Designing a minibinder for a MarR-type protein

The starting design is a 73-residue, four-helix minibinder that lays its last helix across the helices of its target, an HTH marR-type domain-containing protein.

Target sequence: MEQKKIAQLIQRYADVYLMLEKKVSSMITEKLDKELTLDQYYSLRYINLHPGCTSTDLANVCNVNKSAVTSMTNRLFTKNYIVREHDQADRRNVHLYVTPEGKDVVSRMEKQLQGLVRSYFEKLEEKEMESFIQTYEKIYQVIIEEEAQSTNESNHKG

Starting design: SEELEKVKKMIEFEPYKSPSEAMKFVQNTDDKKELIELAKQVFDQIKKSGDSFFVFRLLFLVLFILLQIFKLS

Here is the predicted structure of the unmutated complex.
């Protein structure tokens, strides 16, 4: 593949990707922002999967500062999506749990996100989907072969 | 690099922002070996993750990483 064509493909892909991210963000804001933002959803989902986790655990997982996590968990608490329990041994340790209302909103948003993904693939013809999967499999093989060639070149020159 | 390790950690633990942050890293990197390493991390996450929305975004990211590897080749 020529370098000029590759550069054009990269530019086209970057443009489509940015428009797709904006569209997804807009759909989430319009439809789902009335209940949860996407970062609130992933935080609540983490707590649901790890009952009893702390704000520190959540900050580490999300790679954000403690202030951002505190603000977000306060919003979840105000909406009655989580409860806070102080550790009896150390009251400074606050453990987080999802309420039944929180579990319900996580389930609804998960279904909406799955539906979004499904709607994108449903607009493709079967041949287009098969070509996409075949391209994905080729990408995997190219990367594995590039790694193997890089290792062999180092050994041969050594 | 330090930036590569930060992005790899985000891909493993932060499913909301990490695809976009990885995209920025890929656009600003001219090191083919780092791109291969990131692609391996992304493929590992695609296999492990039960989050279909995150996986969907990662599939587009891996295609972009490949195109950048080809550009540098």
């Amino acid at each position: 593949m020529e370098q000029k064509k590759i550069a054009q493909l990269i530019q086209r892909y970057a443009d489509v990707y940015l428009m797709l991210e904006k569209k997804v963000s807009s759909m989430i804001t319009e439809k789902l922002d009335k209940e949860l933002t996407l970062d609130q959803y992933y935080s609540l989902r983490y707590i649901n999967l790890h009952p009893g986790c702390t704000s520190t655990d959540l900050a580490n997982v999300c790679n954000v500062n403690k202030s951002a996590v505190t603000s977000m968990t306060n919003r979840l608490f105000t909406k009655n999506y989580i409860v806070r329990e102080h550790d009896q041994a150390d009251r400074r340790n606050v453990h987080l749990y999802v309420t039944p209302e929180g579990k319900d909103v996580v389930s609804r948003m998960e279904k909406q996100l799955q539906g979004l993904v499904r709607s994108y693939f449903e607009k493709l013809e079967e041949k287009e989907m098969e070509s996409f999967i075949q391209t994905y499999e080729k990408i995997y093989q190219v990367i594995i072969e590039e790694e193997a060639q890089s290792t062999n070149e180092s050994n041969h020159k050594g | 690099s330090e930036e590569l390790e930060k992005v790899k950690k985000m891909i493993e633990f932060e499913p909301y922002k990490s695809p976009s942050e990885a995209m920025k890293f890929v656009q600003n990197t001219d090191d083919k070996k780092e791109l291969i390493e990131l692609a391996k991390q992304v493929f590992d996450q695609i296999k492990k993750s039960g989050d279909s929305f995150f996986v969907f975004r990662l599939l587009f990211l891996v295609l972009f990483i490949l195109l950048q590897i080809f550009k540098l080749s």

Binder helix 4 presents a long, mostly hydrophobic face to target residues including I10, Y13, V117, F121 and Y136. Helix 3 lies along the target's C-terminal helix, while the loop after helix 1 reaches toward target Y42 and C62. All complexes here are computer models, and the binding outcomes are predicted from them, not measured. Each mutant carries two mutations, which share responsibility for its outcome, and is compared with the running best, initially the starting design.

1. What happens when F56Y and L63Y put two tyrosines on helix 4? Result: The mutant scores about level with the start, which remains the running best. Binder residue 56 keeps target F121 but trades V117 and Y120 for V24. Residue 63 keeps target Y13 and trades I139 for Y136. The new packing may roughly compensate for the old.

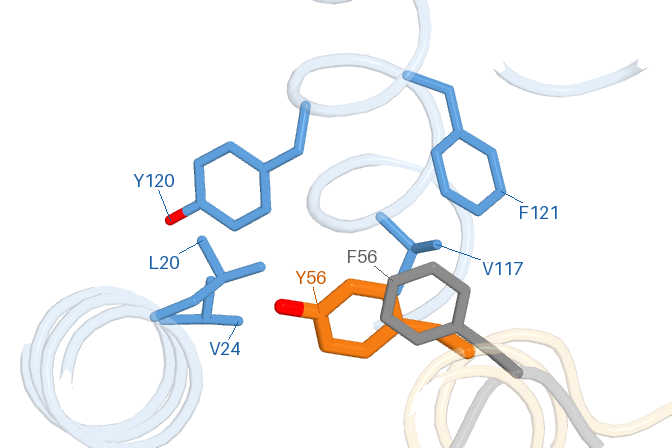
F56Y near target V24, V117, Y120 and F121, with the old side chain gray, the new one orange and target residues blue. Throughout, dashed lines are the polar contacts of just the one model drawn; some don't hold up in repeat predictions, and the text doesn't count them.

2. How does the design respond to K6M in helix 1 and D51E in the loop before helix 4? Result: It is predicted to bind worse. Binder K6 only grazes target N63, whereas D51 hydrogen-bonds to target Y42. Glutamate keeps the charge but may be too long for that bond, although the mutant cannot be placed reliably enough to tell.

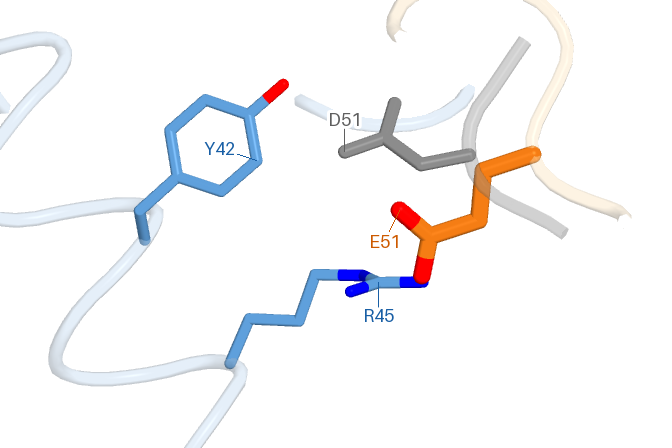
D51E, laid onto the earlier design's pose, beside target Y42 and R45.

3. What follows from K17R in helix 2 and Y replacing F in helix 4, F64Y? Result: The pair is expected to help, and the mutant becomes the running best. Where the lysine merely brushes target V64, arginine rests against it and forms a salt bridge with target D39. Binder Y64 keeps the phenylalanine's contacts with target I10, Y13 and A14. The bridge is the visible gain, but either mutation could contribute.

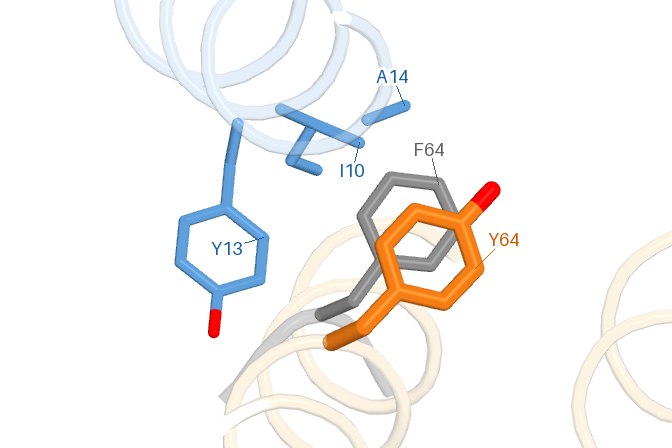
F64Y beside target I10, Y13 and A14.

4. What if F13N in helix 1 and R17S in helix 2 bring in small polar side chains? Result: This mutant scores below the running best, and its pose is uncertain. Binder F13 lightly touches target Y46 and V61, while R17 pairs with target D39. Serine cannot form that salt bridge, and both replacements offer less surface for packing.

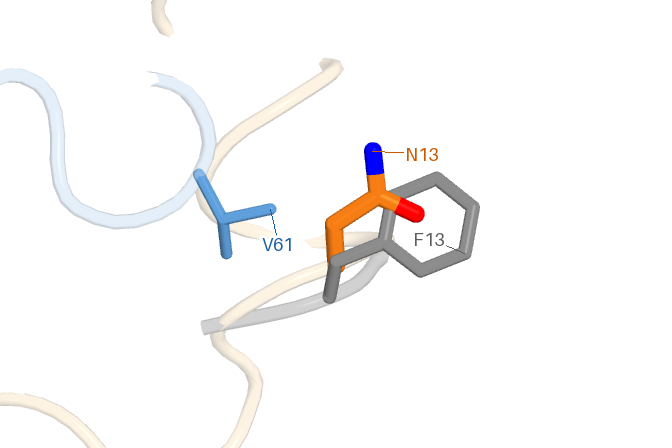
F13N, laid onto the earlier design's pose, near target V61.

5. How do two new rings on helix 4, L59F and L66Y, fare? Result: The calculation favors them, and both are carried forward. Binder F59 reaches target F132 as well as the leucine's partner, Y136, plausibly filling out an aromatic cluster. Y66 keeps target I139 but leaves I143. Farther away, binder F13 gains a backbone hydrogen bond with target H50, while binder P15 and Y16 lose some packing.

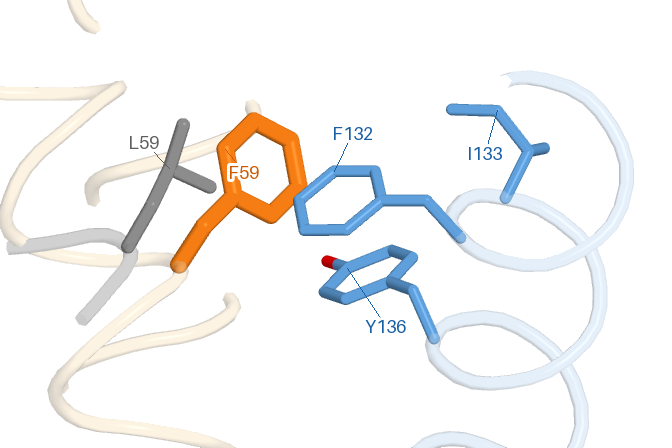
L59F beside target F132, I133 and Y136.

6. What do I36D and F43Y do on helix 3? Result: The mutant is predicted to bind far worse, with no dependable placement. In the running best, I36 lies against target E147, and F43 sits among target Y136, Y140 and I143. Aspartate could repel the nearby glutamate, and the added hydroxyl may be hard to bury.

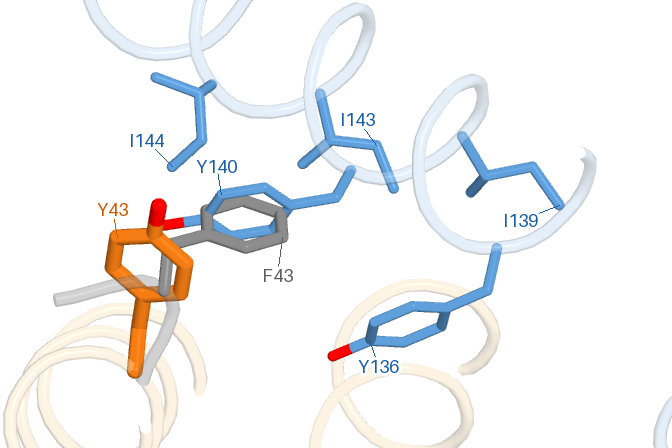
F43Y among target Y136, I139, Y140 and I143.

7. Where do F59E and K71M, both on helix 4, leave the design? Result: They are expected to hurt. Binder E59 still meets target F132 and Y136, but puts a charge against rings that probably prefer a nonpolar partner. M71 retains the backbone hydrogen bond with target Q3 and the contact with I6, yet loses I10.

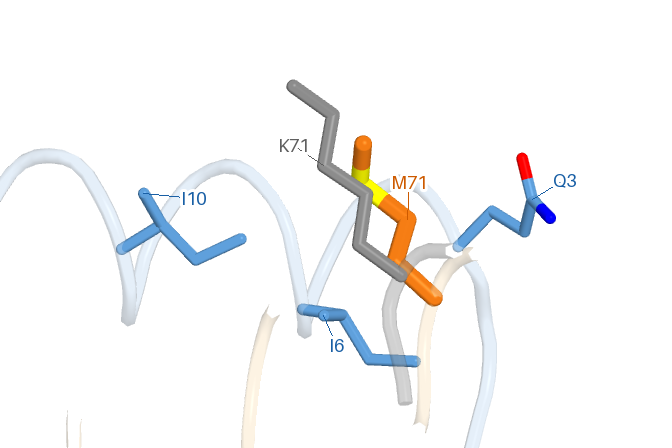
K71M beside target Q3, I6 and I10.

8. What comes of M10I in helix 1 with I36F in helix 3? Result: The mutant scores far below the running best. Binder M10 touches target C62 and N63, and I36 touches target E147. Both replacements remain hydrophobic, so branching or bulk may be the difficulty, but there is no trustworthy pose to show it.

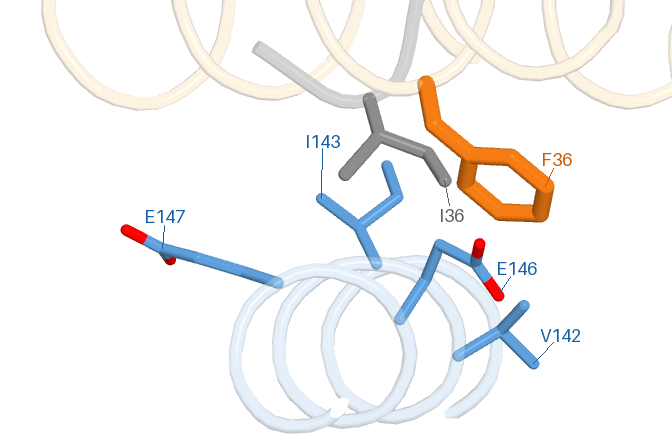
I36F near target I143, E146 and E147.

9. How does helix 4 take F56H and L67D? Result: The calculation strongly disfavors them and settles on no clear pose. Binder F56 nestles among target L20, V117, Y120 and F121, while L67 meets target L9, I10 and Y13. Burying polar groups in these patches, especially a charged aspartate, probably strips them of water with little in return.

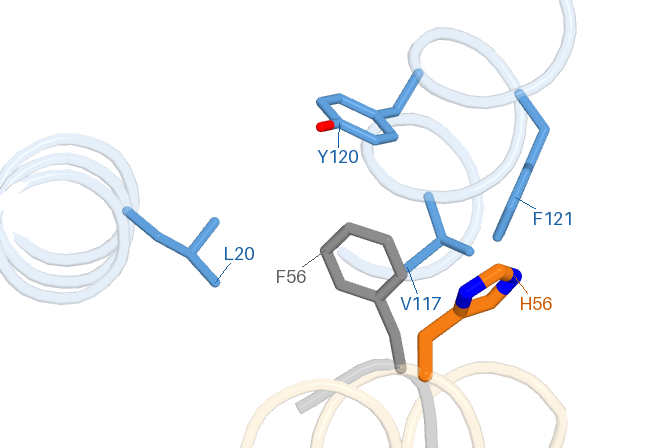
F56H, laid onto the earlier design's pose, among target L20, V117, Y120 and F121.

10. What about F43L in helix 3 and D51S in the following loop? Result: This mutant is predicted to bind far worse, and its position on the target is unresolved. Serine cannot keep the salt bridge that binder D51 now makes with target R45. Leucine may also fill the space by target Y136, Y140 and I143 less fully than phenylalanine.

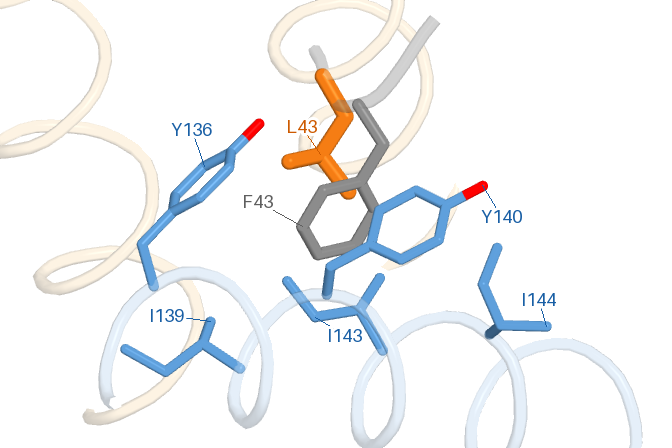
F43L among target Y136, Y140 and I143.

11. What is the effect of E14F, in the loop after helix 1, with the helix 4 reversal Y64F? Result: The pair is expected to hurt. Binder residue 14 keeps target V61 and C62 but loses Y46, and neighboring F13 loses its backbone hydrogen bond with target H50. Either ring at binder position 64 touches target I10 and Y13, so the contacts reveal no role for the hydroxyl.

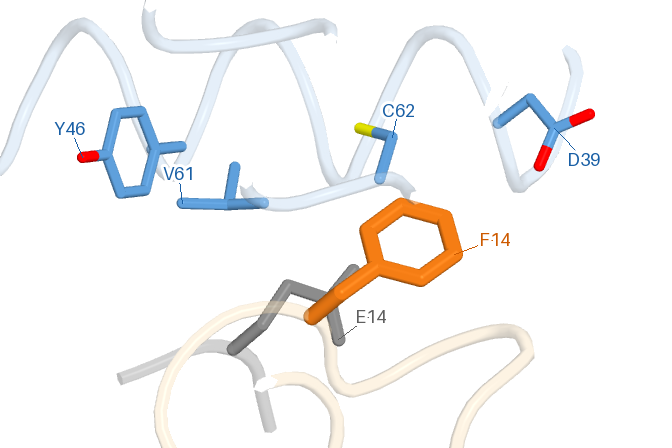
E14F near target D39, Y46, V61 and C62.

12. How does F43L fare when paired with K40L on the same helix? Result: The mutant scores below the running best. Binder L40 touches target I143 and E147 but gives up lysine's salt bridge with E147. L43 keeps the ring's neighbors, target Y136, Y140 and I143, though perhaps with a looser fit.

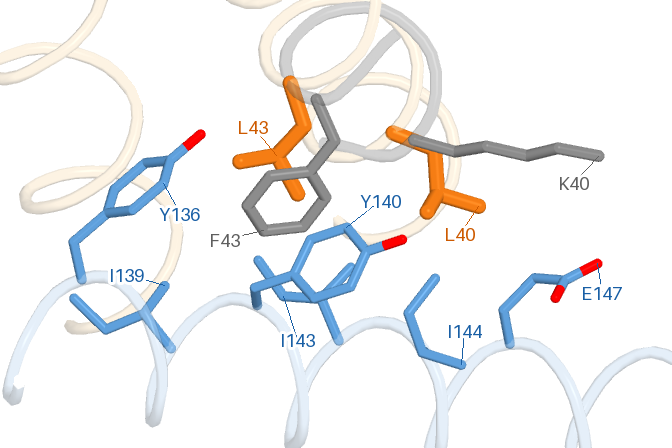
F43L and K40L beside target Y136, Y140, I143 and E147.

13. What changes with P15I in the first loop and M23V in helix 2? Result: The design is predicted to bind worse. Binder residue 15 moves from target L49 to Y46 and V61. The shorter V23 keeps target Y17 but no longer reaches A14, suggesting that methionine's length is useful.

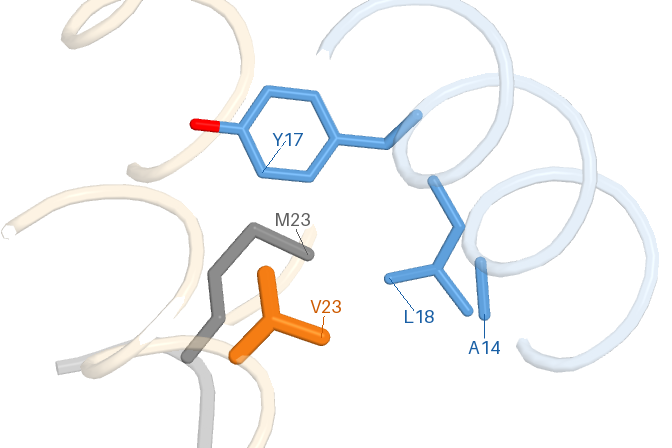
M23V beside target A14, Y17 and L18.

14. What if that loop takes P15V while helix 4 takes F56L? Result: The mutant scores above the running best and replaces it. Binder residue 15 leaves target L49 for V61 and C62, and nearby F13 settles against target Y46, H50 and V61. Of the phenylalanine's partners, L56 keeps only target F121. Better packing around the loop may outweigh that loss, or leucine may simply fit more easily.

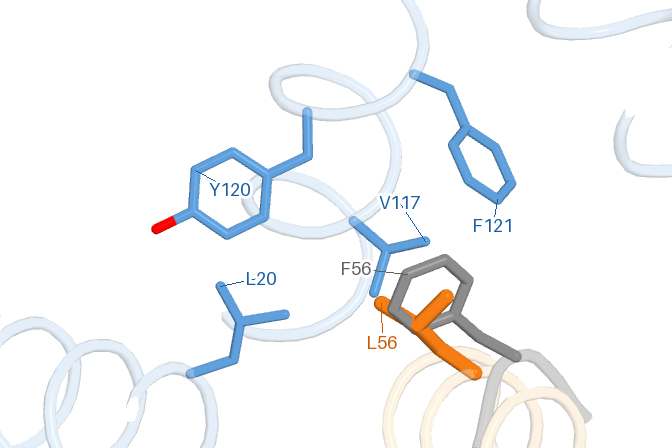
F56L among target L20, V117, Y120 and F121.

15. How do V26A in helix 2 and F53Y in helix 4 compare? Result: They are favored by the calculation, and both are kept. Binder residue 26 has no consistent target contact in either form. Y53 stays on target V24, L113 and V117 but releases L38 and Y42. Meanwhile, binder D51 gains a hydrogen bond to target Y41, and S52 meets target Q114 and V117, suggesting that this end of the helix seats better.

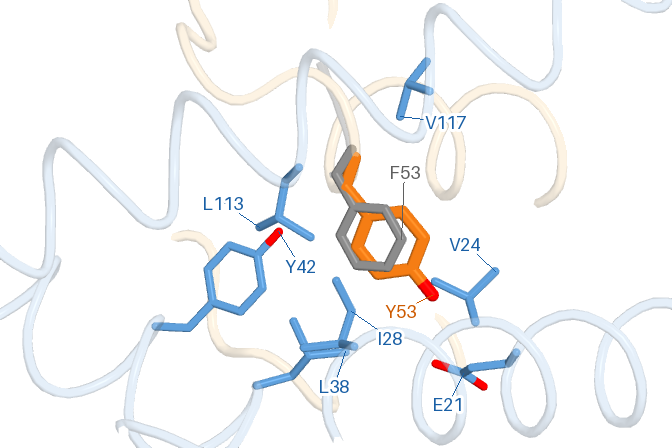
F53Y among target V24, L38, Y42, L113 and V117.

16. What do E14D in the first loop and K71Y near the end of helix 4 bring? Result: They are expected to hurt. Aspartate preserves the salt bridge to target R45, and tyrosine preserves the contacts with target Q3, I6 and I10, so the mutated sites explain little. Elsewhere, binder D51 loses its hydrogen bond to target Y41, and binder F54 parts from target Y42.

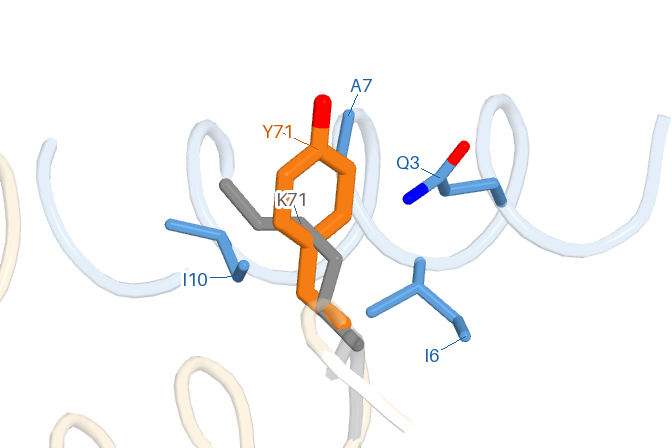
K71Y beside target Q3, I6, A7 and I10.

17. What happens when helix 4 combines the reversal Y53F with K71I? Result: The calculation disfavors the mutant. Binder F53 regains target L38 and Y42, but D51 loses target Y41, and S52 loses target Q114 and V117. I71 still touches target I6 and I10 but lacks the backbone hydrogen bond with Q3.

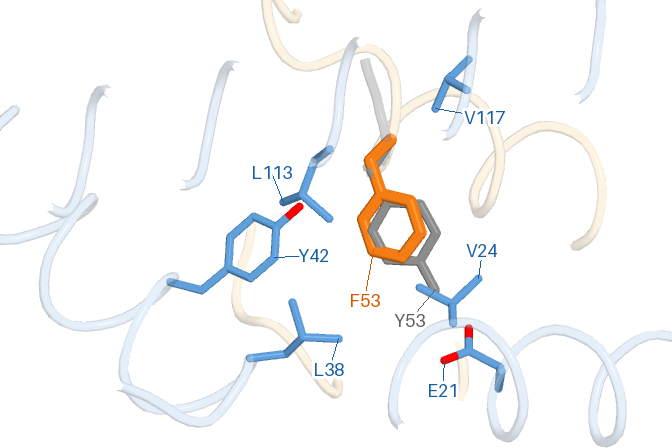
Y53F near target V24, L38, Y42, L113 and V117.

18. And how does Y53F fare with V15N in the first loop? Result: This mutant is predicted to bind far worse. Asparagine only skims target V61 and C62, where valine packs, probably because a polar amide suits that patch poorly. Binder F53 regains target Y42, and the same D51 and S52 contacts disappear again.

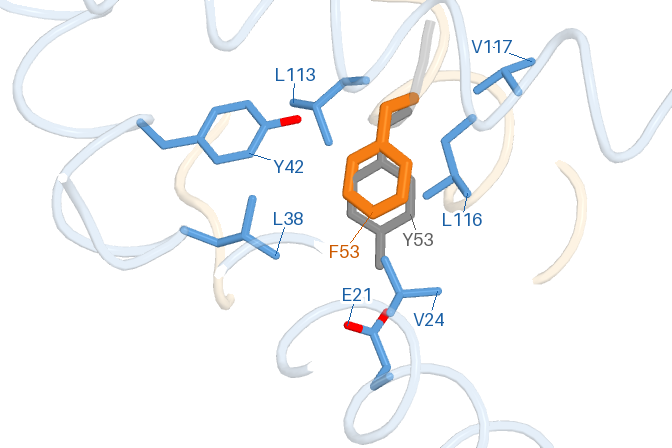
Y53F among target V24, Y42, L113, L116 and V117.

The best design overall is mutant 15, which carries P15V, K17R, V26A, F53Y, F56L, L59F, F64Y and L66Y. It is predicted to bind far better than the start, and its interface is modeled with confidence.

Final design: SEELEKVKKMIEFEVYRSPSEAMKFAQNTDDKKELIELAKQVFDQIKKSGDSYFVLRLFFLVLYIYLQIFKLS

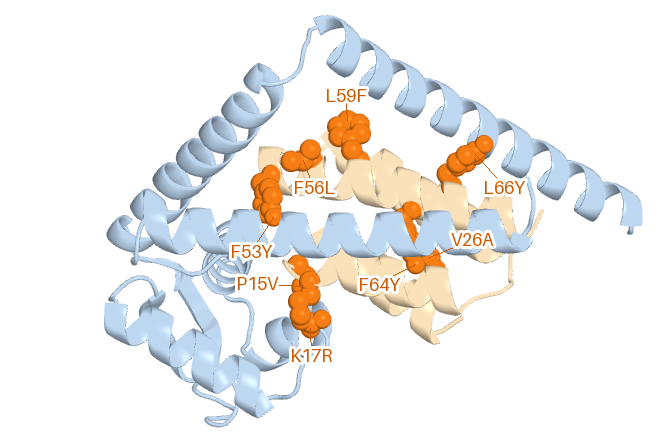
The whole final complex, with the target pale blue, the binder pale orange and side chains that differ from the start shown as orange spheres.

The predictions favor a binder whose helix 4 offers a broad hydrophobic and aromatic face. Binder F59 meets target F132 and Y136, while binder F60, L63, Y64 and L67 surround target Y13. Position 56 does not need a ring, since leucine serves. Tyrosine appears preferable to phenylalanine at binder positions 53 and 64, although every reversal comes with another mutation.

On helix 3, the favored designs keep I36, F43 and K40, whose positive charge pairs with target E147. At the other side of the interface, they place a compact nonpolar V15 against target V61 and C62, with arginine at binder position 17 and a long methionine at 23. They also retain binder D51 for hydrogen bonds to target Y41 and Y42, and binder K71 beside target Q3, I6 and I10.

With the caution that no mutation is tested alone, the predictions argue against acidic side chains at binder positions 36, 59 and 67, against asparagine at 15, and against giving up salt bridges. Hydrophobicity alone does not seem sufficient either: several swaps of one nonpolar residue for another are disfavored, so each side chain's length and shape should match its site.